Side-chain edits in a minibinder against a Paenibacillus outer membrane lipoprotein-sorting protein

The site on this Paenibacillus outer membrane lipoprotein-sorting protein posed a mixed chemical problem. A strand offered backbone hydrogen bonds, a neighbouring helix presented both nonpolar and charged side chains, and the flanking loops were polar and acidic. A 63-residue minibinder had to accommodate all of these together. Every structure and every effect on binding described here came from a model's assessment of the interface, and none was measured.

Target sequence: MKKWFVLVVALMLLISGCGQSNQEKAIDYLVNGQTNDVSVIVFSNQDSDREFVEGLLKKIQDINTSVRADKPIQHINFYDVSVEQKFDYEKIFDLNTYPVILVFEKNEIVLKATTPDEIVQYFEGK

Starting binder: NILSEEEEEHAIYVTLPPDDNAFSEMYDFLEKVAKKHGKKPLSFFFRFDDDGNFILEIYFERN

Backbone model:
Amino acid sequence: MKKWFVLVVALMLLISGCGQSNQEKAIDYLVNGQTNDVSVIVFSNQDSDREFVEGLLKKIQDINTSVRADKPIQHINFYDVSVEQKFDYEKIFDLNTYPVILVFEKNEIVLKATTPDEIVQYFEGK
Amino acid sequence: NILSEEEEEHAIYVTLPPDDNAFSEMYDFLEKVAKKHGKKPLSFFFRFDDDGNFILEIYFERN
Repeated sequence: MKKWFVLVVALMLLISGCGQSNQEKAIDYLVNGQTNDVSVIVFSNQDSDREFVEGLLKKIQDINTSVRADKPIQHINFYDVSVEQKFDYEKIFDLNTYPVILVFEKNEIVLKATTPDEIVQYFEGK
Repeated sequence: NILSEEEEEHAIYVTLPPDDNAFSEMYDFLEKVAKKHGKKPLSFFFRFDDDGNFILEIYFERN
């Protein structure tokens, strides 16, 4: 393996002009406190709809008692983008429709969903 | 049926048993806390303890 290849990859990560991109910083912040390699991050643009929140949590509980019984999803966080946030999540993640659910496995986005059923299908299907 | 409730400088914590009413009680508690503080929470965080109880953490403009 040529050593300059590693240098080229490292240089590409620095091209953002501040060392780490706003996306990388936002992801690090959002997944901080992650357990069992999964974070479920929900964005809304108004007060969270009660039926949506309760429905999502019930579906995650179902996943945690079935396909993820030994590695439960324990990091579930809700952000209201109509309130001033630490990052401009709308620009960083190109959020246009709310509510929207981002599922992270470690620091990678593995799913962008709008319904709790999409979360169930992802975890039960894979 | 709240098992415990704790308010600290940067966060409010509540523990609930994982029964049929837990999610409804959690949401009612979120609304109560927002009203008491006069503003919407920045974020809220859900997890389970070792006994399977539901833990809710609520944050207002901290960190």

Target residues are labelled as such, and all others belong to the binder. At the start, the binder's third strand paired with the target strand, F44 with target F78 and F46 with target I76. Its first helix set F23, S24, M26, Y27 and D28 against the target helix. Each step was made on, and compared with, the best design up to that point, called the reference.

1. R47T came out far ahead in the prediction. On the third strand, arginine had rested against target Q74, whereas threonine hydrogen-bonded to that residue's backbone. Y27 also gained contact with target D49 and a hydrogen bond to the backbone of target R50, while E31 formed a salt bridge with that arginine. The short, strand-favoring side chain may have let the whole binder seat better. The edit was kept.

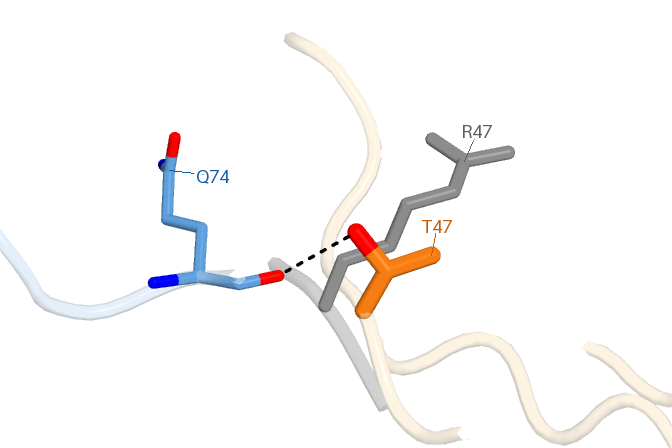
R47T beside target Q74, with the old side chain in gray, the new one in orange and the target in blue. The close-ups each come from a single predicted structure, whose polar contacts are dashed; the description keeps to bonds found in a majority of the models.

2. F48H was predicted to be beneficial and entered the reference. Both rings lay against target Q74 at this end of the third strand, so the contacts did not explain the gain. A smaller, more polar ring may be a better neighbour for glutamine.

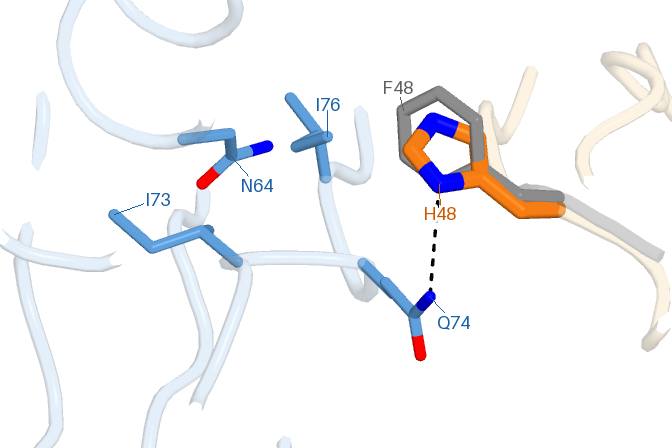
F48H among target N64, I73, Q74 and I76.

3. F46S fell far behind in the prediction and was discarded. Phenylalanine had covered a nonpolar patch formed by target V53, L57 and F78, while its backbone paired with target I76. The serine variant could not be placed reliably on the target, possibly because a small hydroxyl side chain left that patch without a hydrophobic partner.

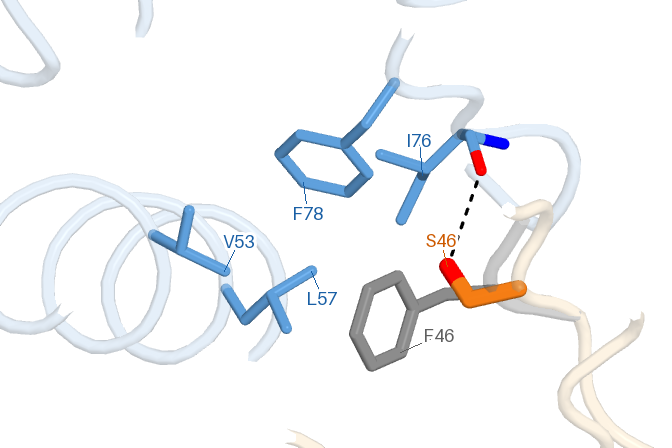
F46S with target V53, L57, I76 and F78.

4. F44Y was predicted to be neutral, so F44 stayed. Tyrosine preserved the backbone pairing and side-chain contact with target F78, but traded contact with target V53 for a hydrogen bond to target S48. The new bond may merely have offset the lost nonpolar contact.

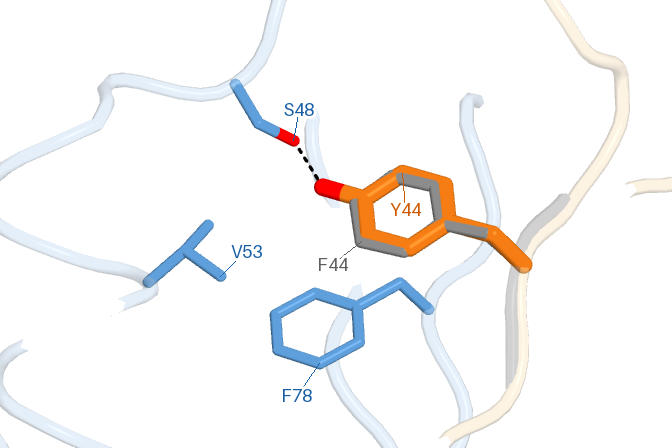
F44Y near target S48, V53 and F78.

5. With S24R, the design came out behind in the prediction. The helix serine had hydrogen-bonded to target R50, while arginine only grazed target R50 and E54. Losing that bond and bringing a positive charge toward another arginine were both plausible costs. S24 was retained.

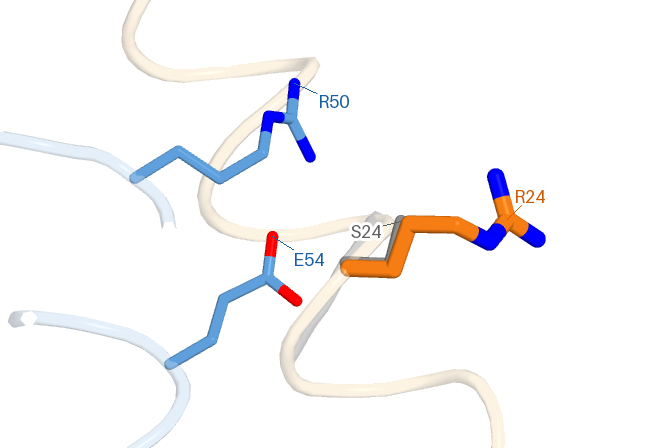
S24R alongside target R50 and E54.

6. F46V came out ahead in the prediction and was carried forward. Valine maintained the backbone pairing with target I76 and the contact with target L57, although it no longer reached target V53 or F78. Unlike serine, it is nonpolar and strongly favors a strand, which may have outweighed its smaller footprint.

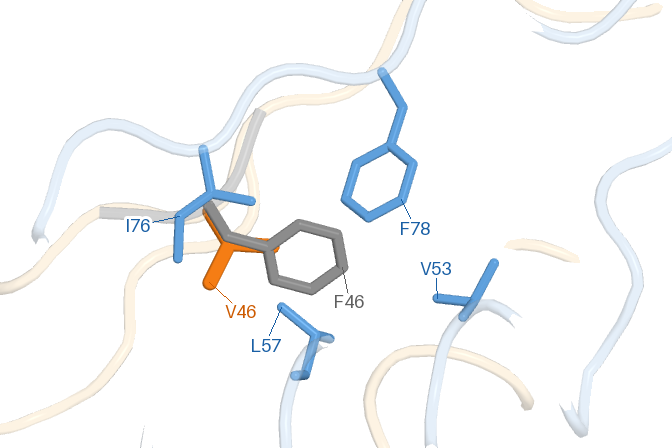
F46V with target V53, L57, I76 and F78.

7. V46W was predicted to be strongly deleterious, and valine remained. Tryptophan kept valine's contacts and added side-chain contact with target I76, while H48 gained a hydrogen bond to target Q74. These additions did not account for the decline. Taken together, the variants at position 46 suggested a preference for a nonpolar side chain of limited bulk.

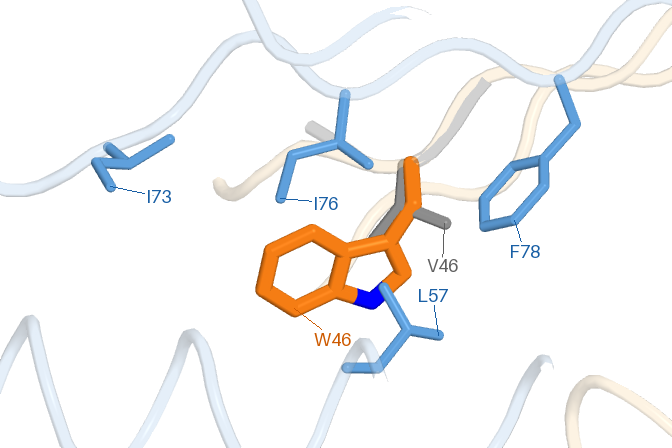
V46W among target L57, I73, I76 and F78.

8. Y27E left the design far behind in the prediction and was dropped. The helix tyrosine had hydrogen-bonded to the backbones of target S48 and R50 while lying against target D49, R50 and V53. Glutamate touched target R50, V53 and E54 but lacked those bonds, and a new backbone hydrogen bond between S24 and target R50 did not compensate. The position probably needed the ring and its hydroxyl, and an acid near target E54 may have added repulsion.

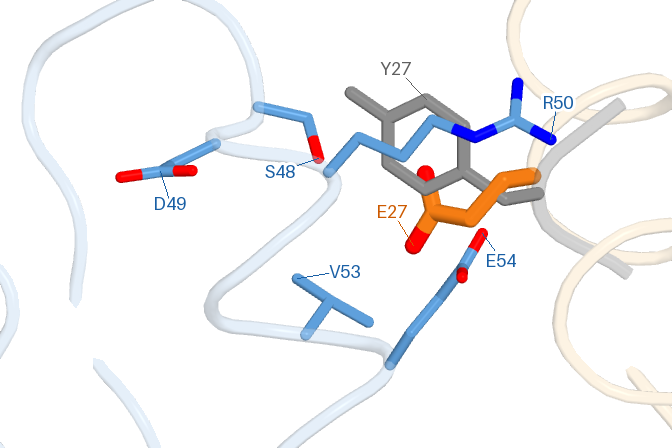
Y27E with target S48, D49, R50, V53 and E54.

9. D28W was predicted to be highly deleterious. Aspartate had formed a salt bridge from the binder helix to target R50, whereas tryptophan found no lasting partner. Target R50 also lost its hydrogen bond with Y27 and its salt bridge with E31, F23 left target Q61, and S24 gained hydrogen bonding to target E54. This pattern suggested that D28 helped hold the helix in position, and the reference was unchanged.

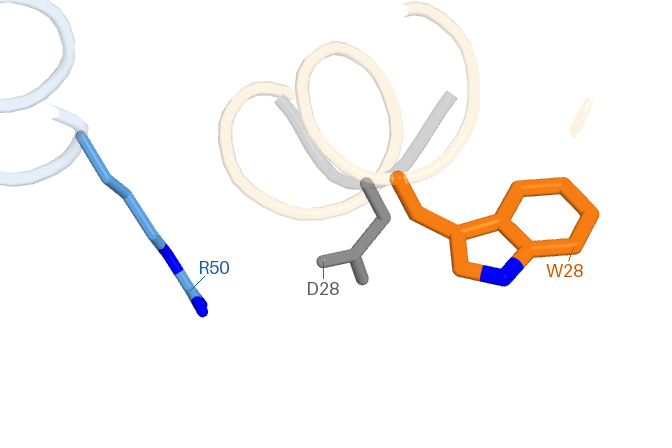
D28W and target R50.

10. N63D came out level in the prediction and was not adopted. The C-terminal asparagine had hydrogen-bonded to target Y29, while aspartate only brushed target Y29 and K86. The salt bridge between K40 and target D47 disappeared too, so neither interaction seemed essential.

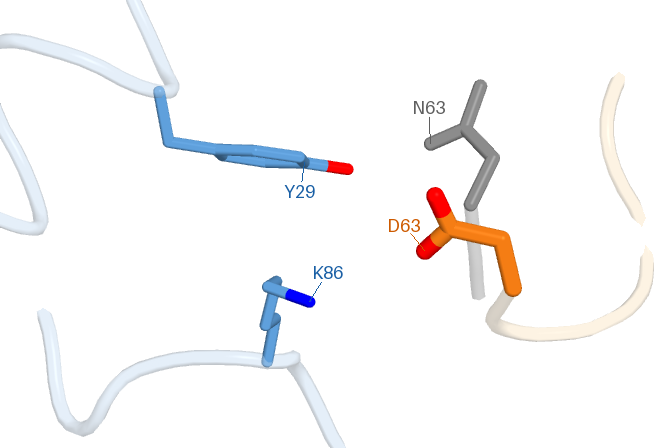
N63D near target Y29 and K86.

11. K40I finished far behind in the prediction and was rejected. The loop lysine had formed salt bridges with target D47 and D80, hydrogen-bonded to target S82 and touched target V83. Isoleucine sustained none of these. L42 also lost side-chain contact with target V83 and Q85, as did F45 with target Y79. A positive charge in this acidic region apparently helped secure the adjoining strand.

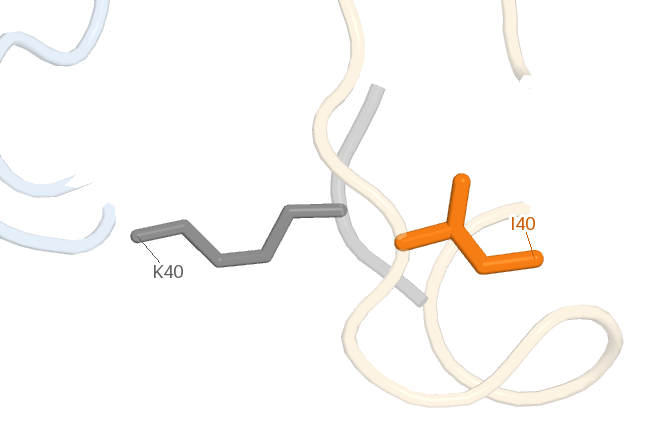
K40I, with the old binder laid onto the new pose and no target residue close enough to draw.

12. For F45K, the predicted effect was neutral, and F45 stayed. The ring had lain against target N77 and Y79, and lysine lay against target H75 and N77 instead. This partly polar face of the target strand seemed to accept a long, charged side chain about as readily as an aromatic one.

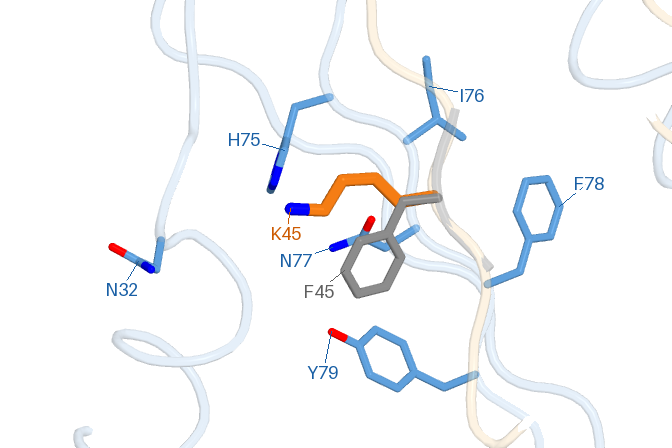
F45K with target N32 and the target strand from H75 to Y79.

13. P41F was predicted to be strongly deleterious and was set aside. Both residues made only glancing contact with target D80 and V83, so the local contacts explained little, although R62 lost a salt bridge with target E84. Proline's rigidity may have shaped the loop between K40 and the pairing strand.

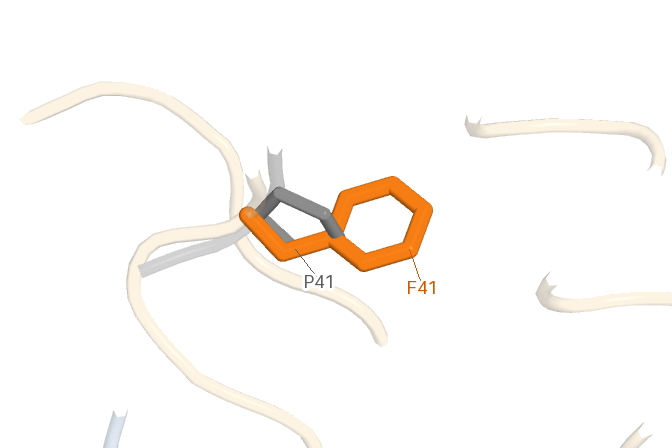
P41F, with no target residue close enough to draw.

14. L42K and D49T together came out ahead in the prediction, and both joined the reference. Like leucine, K42 paired its backbone with target D80, touched target V83 and Q85, and made a backbone hydrogen bond with the latter. At the strand's other end, T49 skimmed target Q74, where aspartate had made no persistent contact. H48 exchanged packing against target Q74 for backbone hydrogen bonding, and D50 gained a hydrogen bond to the same glutamine. Extended strand pairing may have outweighed the lost salt bridges from K40 to target D47 and from R62 to target E84, but neither edit could be credited alone.

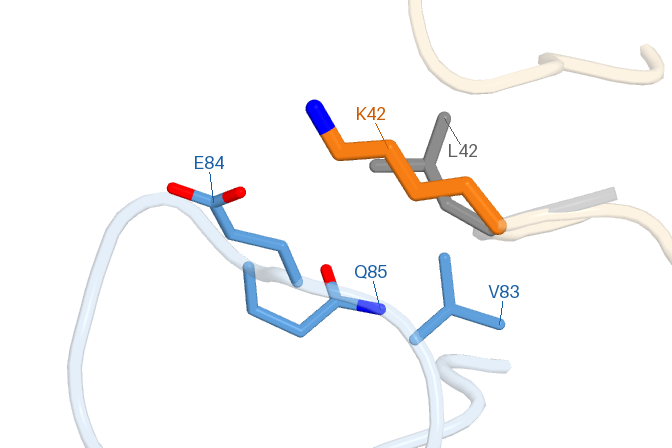
L42K beside target V83, E84 and Q85.

15. Y13F was neutral in the prediction and was not retained. Neither residue engaged the target consistently from this position on the second strand, which probably made the hydroxyl unimportant to the interface. K40 gained contact with target D47 without evident benefit.

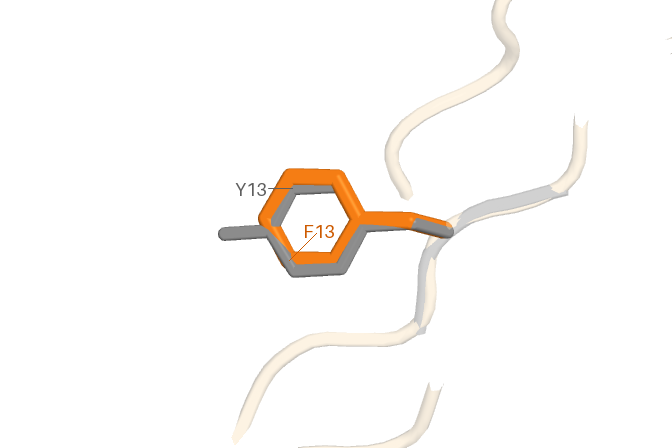
Y13F, with no target residue near enough to be shown.

16. E31Q came out even with the reference in the prediction, so E31 remained. Glutamine gave up the salt bridge to target R50 and found no stable replacement. That bridge appeared dispensable, perhaps because D28, on the same helix, already supplied a countercharge.

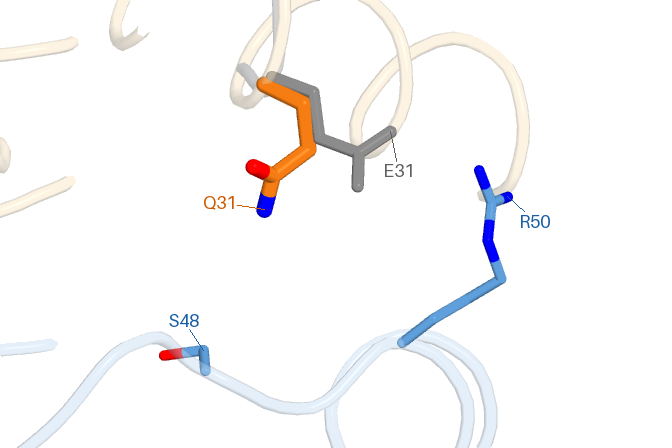
E31Q with target S48 and R50.

The best design overall emerged from step 14 and carried L42K, F46V, R47T, F48H and D49T. It came out far ahead of the starting binder in the prediction, with a confidently modelled interface.

Final binder: NILSEEEEEHAIYVTLPPDDNAFSEMYDFLEKVAKKHGKKPKSFFVTHTDDGNFILEIYFERN

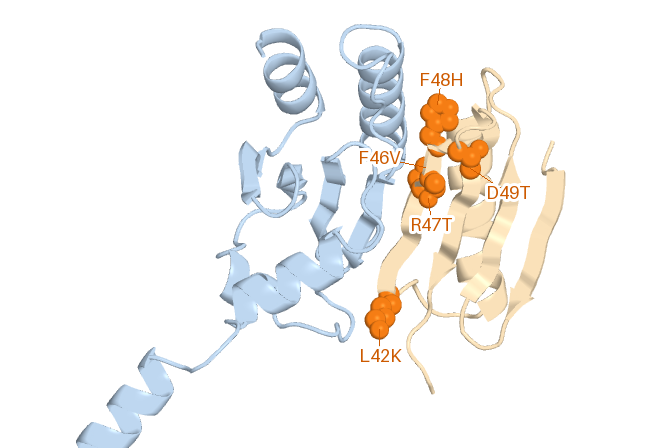
The final complex, with the target in pale blue, the binder in pale orange and side chains that differ from the start as orange spheres.

The predictions favored a binder strand paired with the target backbone from Q74 to D80, through binder positions 42, 44, 46 and 48. Position 46 did best with a compact nonpolar side chain against target L57, and position 44 accepted phenylalanine or tyrosine against target F78. Threonine at 47 and histidine at 48 were preferred near target Q74, while K42 and T49 were supported only as a pair. On the binder helix, the predictions favored surrounding target R50 with a small hydrogen-bonding residue at 24, tyrosine at 27 and an acid at 28. In the loop, they favored lysine at 40 facing target D80, followed by proline. Positions 13, 31, 45 and 63 tolerated the substitutions tried. The choices to avoid were serine or tryptophan at 46, arginine at 24, glutamate at 27, phenylalanine at 41, and hydrophobic replacements for the charges at 28 and 40.